Researcher: How does a minibinder cover a strip of leucine, isoleucine and methionine while accommodating the polar side chains among them? The target is a nucleoid-associated protein from Planctomycetota.

Target sequence: MFKGLGNLGNIASMVGKLQEIPQKMQELNDQMRSERVSASSSCNHVEVVMNGIGEVQSVEIAPEILGVGGSEVVAPEDLQHAIRDATNAAGAAAKQLYASAISQLASDMDLNMPGVDGLLTSLTGGNG

Starting binder: SLKIMMIKEELIKNHEKRLESIKKYSPVLHLLLAVSLDYIADEALRFFDDIDEQVPDKEEADRLAQEAFDMIEKMLDDGLKKFDENNQ

The predicted pose of the binder on its target:
């Protein structure tokens, strides 16, 4: 009896797993939409919250830099910088979250290739 | 055997065509598919080597390899066709 029959069954199983990838990606993307990451500008006056696919959920601006409570209004350039700063930081966090989720999905499907984690992080712009 | 070597070469050629065909998908989906297809091709090549090593009758080994090749190729083609139909 040829002992390699297990390999043929293994090949058939792996081909079947190809069909699971789109559904598992959709489930992962749905889960990522429910996740939240946040980052604040270095000045702590702006906070941006994103979900795991990088969609902005909220932007909060400290009322005092808008003059609330008698505080001095900051220059438009300072507010613009803070918004950009917080947005980029939240985006990096979201990309890292997504990359980690993709790596876990690949691992769960027995697609564990050591170099793939680094590549996935690079493709998503994650900070690793 | 010569027959099994030719089968392996045809598998590699078809594998390269399949890798090209999936470049149309989004980067993450493309990566997961490509890694999966690479893994499957490596297992199939190993399978043909096992036939060549473990089946002493050359004519039986060639026949078994051809039948396995036809089955593997059909599984891959059907699998990617179904994938394309489900993912546009």
């Amino acid at each position: 009896m040829f002992k390699g029959l297990g390999n043929l069954g293994n090949i058939a199983s792996m081909v079947g797993k190809l069909q699971e990838i789109p559904q598992k990606m959709q489930e992962l993307n749905d889960q990522m939409r429910s996740e939240r990451v946040s980052a604040s500008s270095s000045c702590n006056h702006v906070e941006v919250v994103m979900n795991g696919i990088g969609e902005v959920q909220s932007v909060e601006i400290a009322p005092e830099i808008l003059g609330v409570g008698g505080s001095e209004v900051v220059a438009p350039e300072d507010l613009q910088h803070a918004i950009r700063d917080a947005t980029n930081a939240a985006g990096a966090a979201a990309k890292q979250l997504y990359a980690s989720a993709i790596s876990q999905l690949a691992s769960d499907m027995d697609l564990n290739m050591p170099g793939v984690d680094g590549l996935l992080t690079s493709l998503t712009g994650g900070n690793g | 055997s010569l027959k099994i070597m030719m089968i392996k070469e045809e598998l590699i050629k078809n594998h390269e065509k399949r890798l090209e065909s999936i470049k149309k998908y989004s980067p993450v989906l493309h990566l997961l598919l490509a890694v999966s297809l690479d893994y499957i091709a490596d297992e199939a090549l190993r399978f043909f080597d096992d036939i060549d090593e473990q089946v002493p009758d050359k004519e039986e080994a060639d026949r078994l390899a051809q039948e396995a090749f036809d089955m593997i190729e059909k599984m891959l083609d059907d699998g990617l066709k179904k994938f394309d139909e489900n993912n546009q």

Modeller: Every structure and binding outcome here is computed, with nothing measured. Each mutant is compared with the baseline, the best design so far.

Researcher: Binder Asn87, on helix 3, rests against target Pro22. Does N87Y improve affinity?

Modeller: No, predicted affinity is steady, so the baseline stays. Tyrosine only grazes Pro22, suggesting that its ring adds little buried surface.

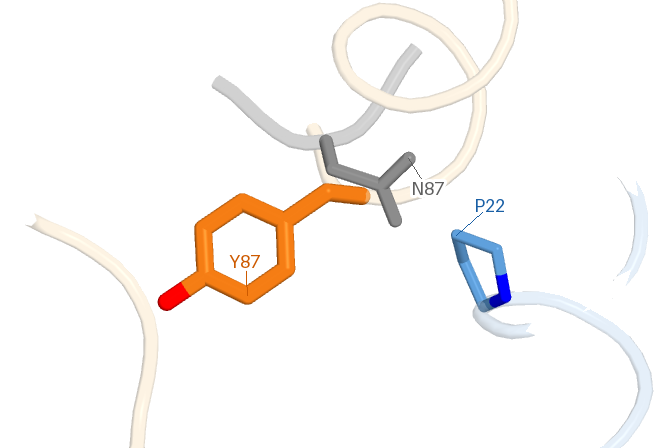
N87Y beside target Pro22, with the old side chain gray, the new one orange and target residues blue. Each close-up shows one of several predicted models, with close polar atoms joined by dashes; the text goes by what most predictions agree on, which may be fewer bonds.

Researcher: Binder Val55, in a loop, touches target Phe2, and Phe83, on helix 3, meets target Pro22. Should V55I+F83V keep, gain or lose binding?

Modeller: It is predicted to gain a great deal, and becomes the baseline. Ile55 keeps Phe2, while Val83 touches both Pro22 and target Leu18. Binder Leu33 and Leu37 also reach Leu18. Removing the ring may let the helices settle closer, though neither mutation is tested alone.

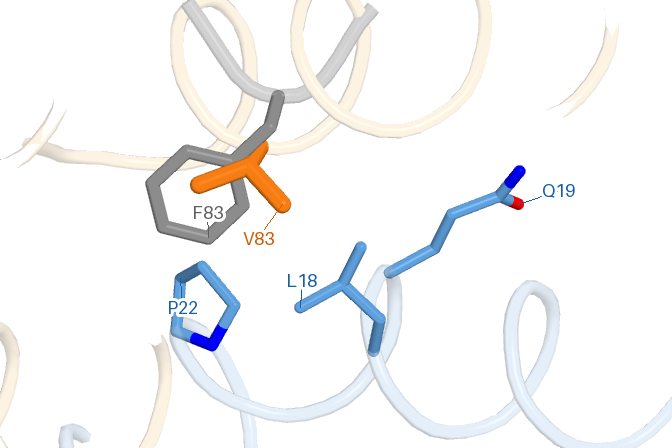
F83V with target Leu18, Gln19 and Pro22.

Researcher: Binder Leu33, on helix 2, now contacts target Leu18 and Ile21, and Leu76, on helix 3, contacts target Val15. Could L33K+L76F cost some grip?

Modeller: Yes, the modelled grip loosens sharply. Phe76 retains Val15, but Lys33 loses Ile21. A charge among hydrocarbon side chains is a plausible cause, although the bulkier phenylalanine could contribute.

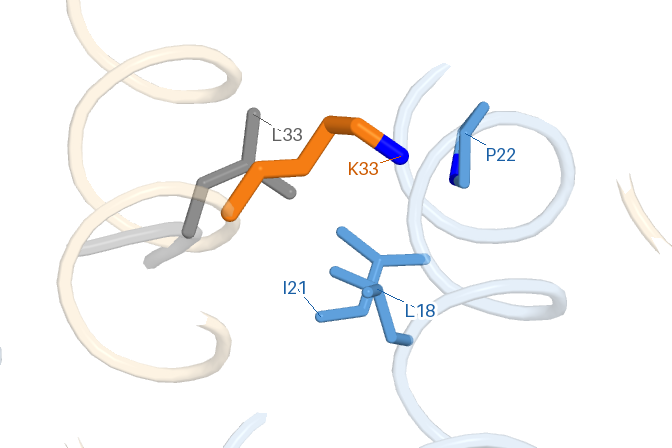
L33K with target Leu18, Ile21 and Pro22.

Researcher: On binder helix 2, Leu29 touches target Ile21 and Pro22, and Leu32 touches target Ile21, Met25 and Leu111. Would I regret ordering L29V+L32V?

Modeller: Probably; predicted binding gets far worse. Val29 shifts to Met25, and Val32 keeps only Ile21. Valine is shorter and less suited to helices, so the pair probably spans this patch poorly.

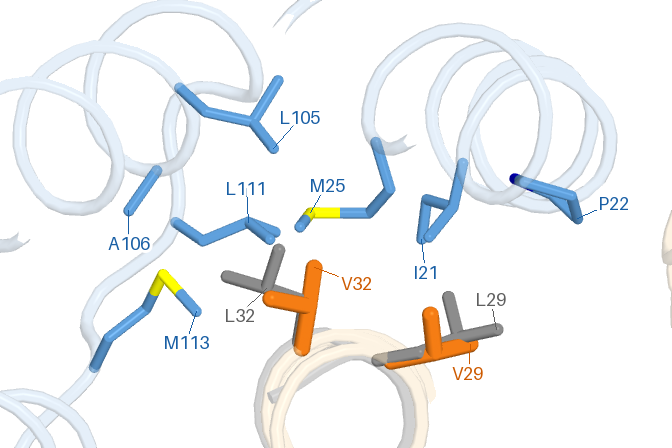
L29V+L32V with target residues including Ile21, Pro22, Met25 and Leu111.

Researcher: Binder Lys82, on helix 3, lies against target Gln19. Is K82H going to bind worse?

Modeller: No, about equally in the prediction. Histidine also meets Gln19, so that contact apparently doesn't require lysine.

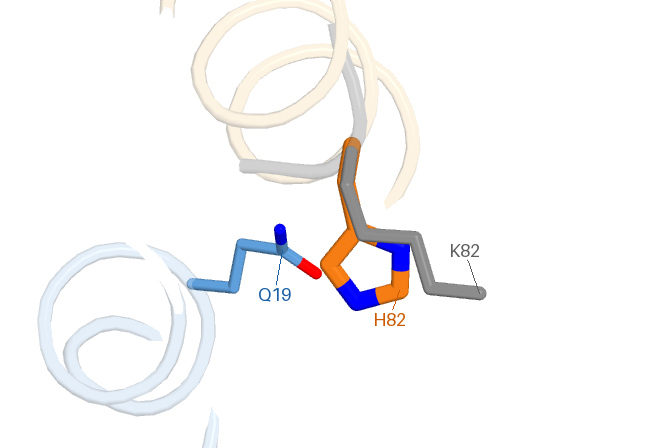
K82H with target Gln19.

Researcher: Binder Ile40, on helix 2, covers target Met14 and Val15. Is I40A a stronger binder than the baseline, or a weaker one?

Modeller: Neither; it is expected to bind equivalently. Alanine just brushes target Ile11, but binder Ser36 picks up target Met14 and Leu18, which may compensate.

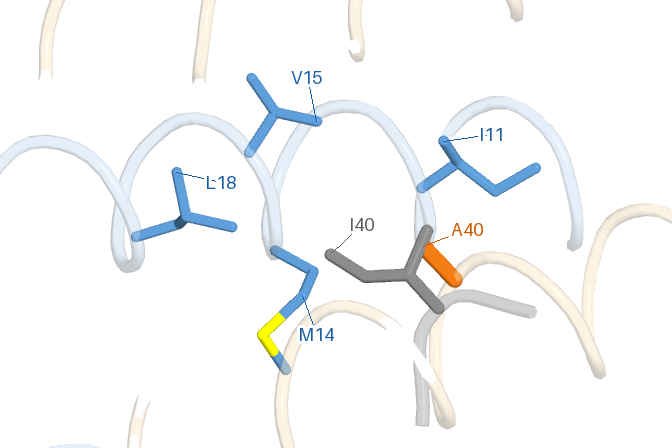
I40A with target Ile11, Met14, Val15 and Leu18.

Researcher: Binder Phe47, on helix 2, touches target Phe2, Gly4, Asn7 and Leu8, while Leu33 has target Leu18 and Ile21. Does L33V+F47Y improve affinity?

Modeller: No, computed affinity holds steady. Val33 keeps both partners, and Tyr47 keeps Asn7 and Leu8. These conservative swaps seem to preserve enough hydrophobic contact.

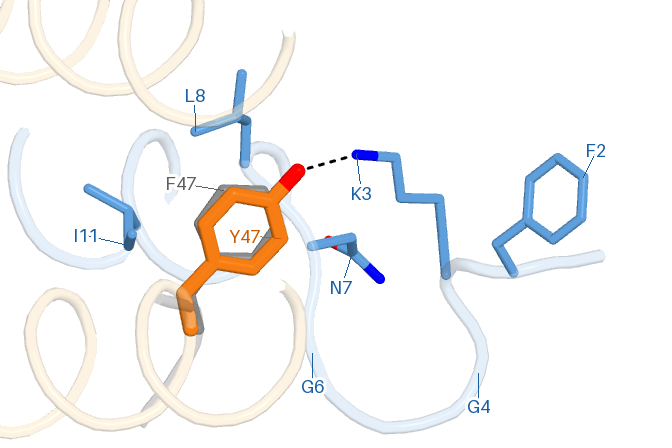
F47Y with target residues including Phe2, Gly4, Asn7 and Leu8.

Researcher: F47L alone removes the binder's ring from that patch between target Phe2 and Leu8. Should it keep, gain or lose binding?

Modeller: It is expected to keep it. Leucine reaches the same partners, so aromaticity looks dispensable here.

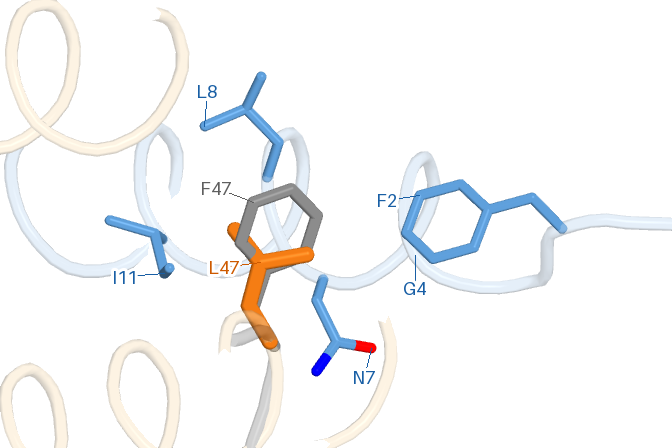
F47L with target Phe2, Gly4, Asn7, Leu8 and Ile11.

Researcher: On binder helix 2, Val35 contacts target Leu111 and Met113, and Ala44 grazes target Ile11. Could V35Y+A44R weaken the grip?

Modeller: Yes, the predicted grip loosens. Tyr35 leaves Leu111, lies along target Asn112, Met113 and Pro114, and hydrogen-bonds to the Asn112 backbone. Arg44 presses against Ile11. Either the ring's bulk or a charge beside isoleucine might outweigh the added contacts.

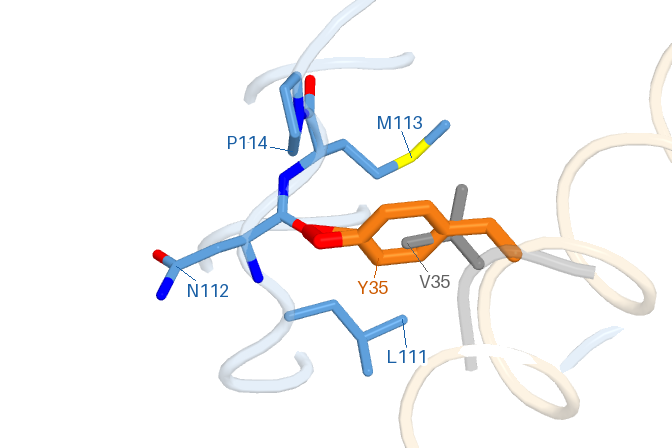
V35Y with target Leu111, Asn112, Met113 and Pro114.

Researcher: Binder Ile55 sits against target Phe2, and Gly79, on helix 3, skims target Val15 and Gln19. Would I regret ordering I55E+G79Y?

Modeller: Probably; modelled binding gets much worse. Glu55 hardly reaches target Met1 and Phe2, while Tyr79 contacts target Val15, Gly16 and Gln19. A carboxylate is likely a poor cover for phenylalanine, and tyrosine may wedge the helices apart, but their effects can't be separated.

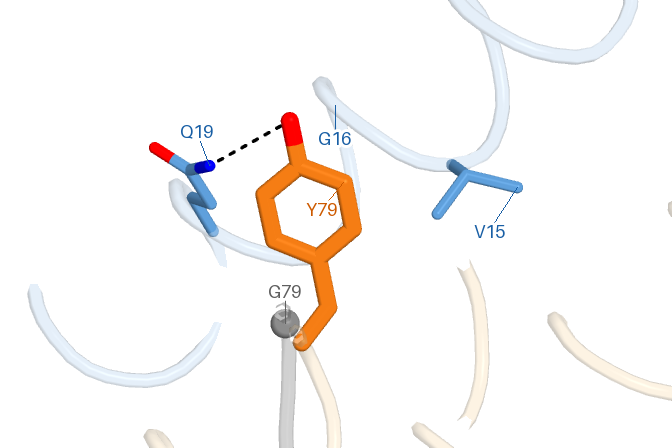
G79Y with target Val15, Gly16 and Gln19.

Researcher: Take binder Leu33, against target Leu18 and Ile21, with Phe47, against the target's Phe2 to Leu8 patch. Is L33W+F47L going to bind worse?

Modeller: Yes, worse, by prediction. Trp33 adds target Pro22 and a hydrogen bond to the Leu18 backbone, while Leu47 loses Leu8. Since F47L alone is neutral, suspicion falls on tryptophan, perhaps too large for this spot.

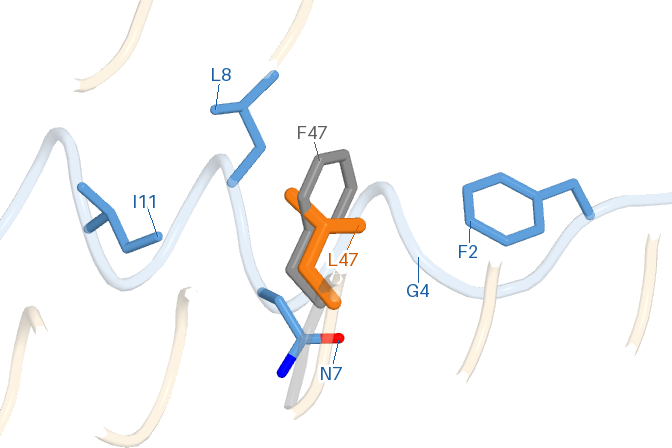
F47L with target Phe2, Gly4, Asn7, Leu8 and Ile11.

Researcher: On binder helix 2, Leu37 meets target Leu18, and Ile51 meets target Phe2. Is L37I+I51F stronger or weaker than the baseline?

Modeller: Weaker, as computed. Phe51 retains Phe2, but Ile37 scarcely reaches Leu18, and binder Val83 loses it too. Poorer coverage of Leu18 may be the cost, though either mutation could be responsible.

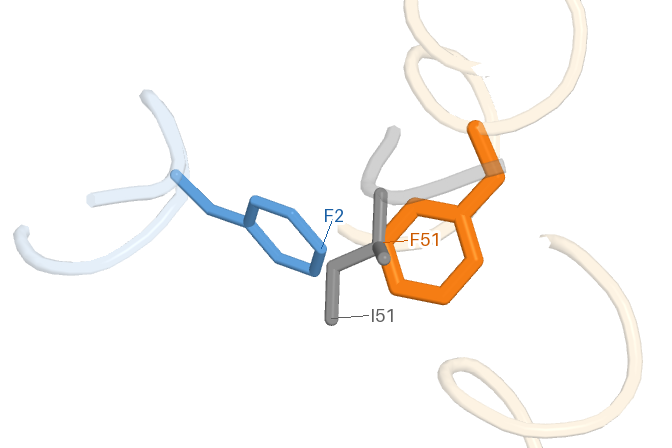
I51F with target Phe2.

Researcher: Binder Val35 touches target Leu111 and Met113. A turn along, Tyr39 touches target Met14 and Leu111 and hydrogen-bonds to the backbone of target Asn112. Does V35I+Y39M improve affinity?

Modeller: Yes, predicted affinity improves, making this the baseline. Both new side chains keep those hydrophobic partners and lie against Asn112, although the hydrogen bond goes. Flexible methionine beside a slightly larger isoleucine may fit this target loop more closely.

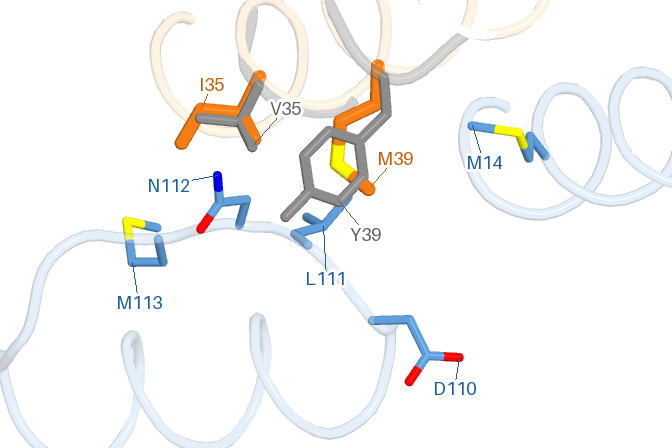
V35I+Y39M with target Met14, Asp110, Leu111, Asn112 and Met113.

Researcher: Binder Ile40 now contacts target Met14, Val15 and Leu18. Should I40K keep, gain or lose binding?

Modeller: It is expected to lose heavily. Lysine stays on Met14 and hydrogen-bonds to its backbone, but gives up Val15 and Leu18. As alanine is tolerated in the earlier baseline, burying a charge is the likelier problem than losing isoleucine.

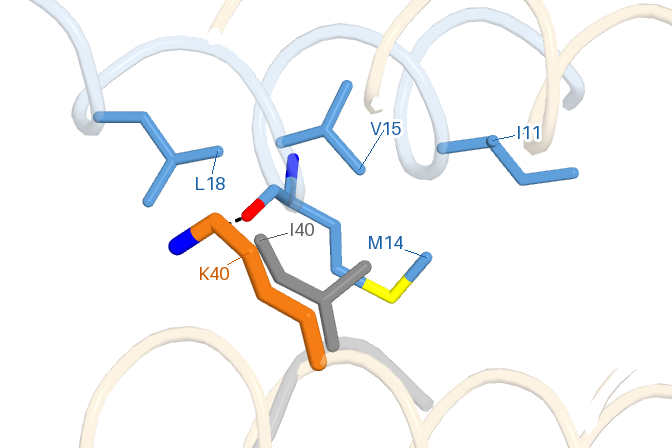
I40K with target Ile11, Met14, Val15 and Leu18.

Researcher: Binder Ile35 touches target Leu111, Asn112 and Met113, and Gly79 skims target Val15 and Gln19. Could I35V+G79A cost some grip?

Modeller: No, the modelled grip stays as before. Val35 keeps Leu111 and Met113, and Ala79 makes only glancing contacts. This hints that binder Met39 drives the earlier gain, unless alanine masks a loss. The baseline retains Ile35.

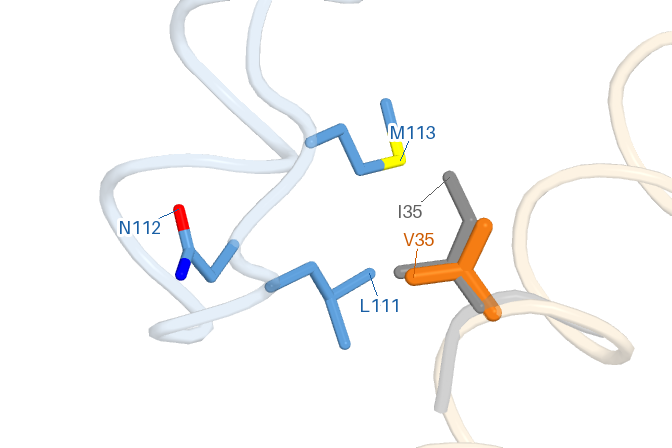
I35V with target Leu111, Asn112 and Met113.

Researcher: Binder Leu31, on helix 2, only brushes target Leu119. Would I regret ordering L31K?

Modeller: No, it improves predicted binding and becomes the baseline. Lys31 rests on Leu119, as does binder Leu32, and Ile35 gains target Gly115 and Val116. Lysine may lay its hydrocarbon stem along the interface edge while its charge stays in water.

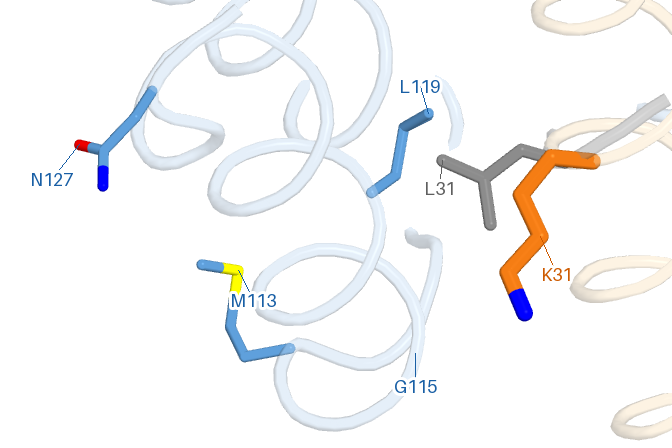
L31K with target Met113, Gly115, Leu119 and Asn127.

Researcher: Binder Ile35 now meets target Leu111, Gly115 and Val116, and Phe47 meets target Gly4, Asn7 and Leu8. Is I35T+F47G going to bind worse?

Modeller: Yes, the prediction is worse. Thr35 contacts only target Met113, and Gly47 just skims target Leu5 and Asn7. Both shed hydrophobic surface, and glycine may destabilize the helix, so either could matter.

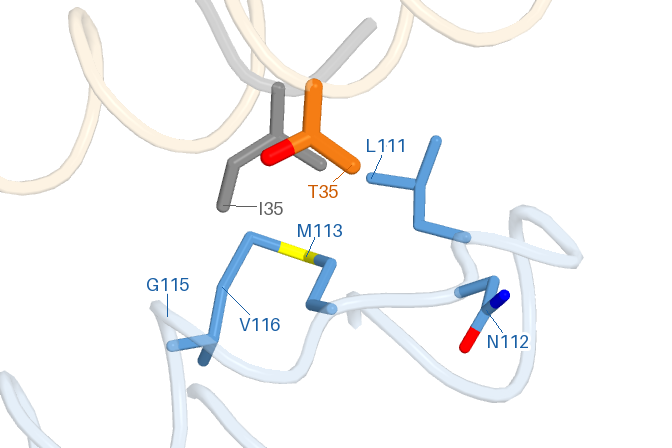
I35T with target Leu111, Asn112, Met113, Gly115 and Val116.

Researcher: Which design ranks best overall?

Modeller: The one carrying L31K+V35I+Y39M+V55I+F83V. It is predicted to bind far better than the start, with a confidently modelled interface.

Its sequence: SLKIMMIKEELIKNHEKRLESIKKYSPVLHKLLAISLDMIADEALRFFDDIDEQIPDKEEADRLAQEAFDMIEKMLDDGLKKVDENNQ

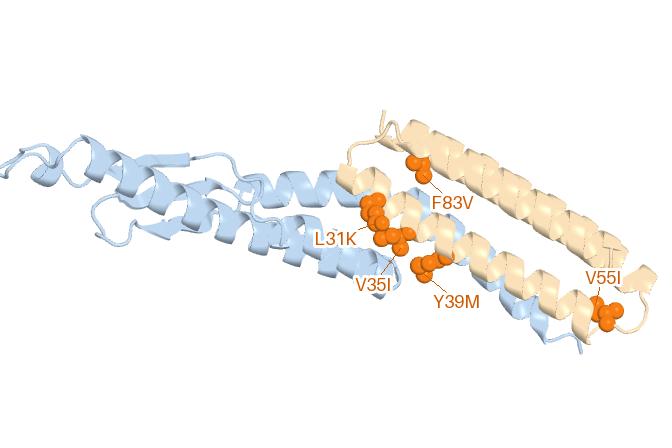
The final complex, with the target pale blue, the binder pale orange and side chains that differ from the start as orange spheres.

Researcher: What does this target want from a binder?

Modeller: The predictions favor a continuous, mostly aliphatic face on helices 2 and 3. Binder leucines 29, 32, 33 and 37, with Val83, cover target Leu18, Ile21, Pro22 and Met25. Binder Met39, with isoleucine or valine at 35, fits around target Leu111. Binder Ile51 and Ile55 cover target Phe2, and nearby position 47 accepts phenylalanine, tyrosine or leucine. Lysine suits binder position 31, beside target Leu119.

They disfavor lysine at binder position 40, and probably lysine or tryptophan at 33. Paired mutations also caution against shortening 29 and 32, stripping 35 and 47, charging 44 or 55, and putting tyrosine at 35 or 79. A close hydrophobic fit appears to count for more than an extra hydrogen bond.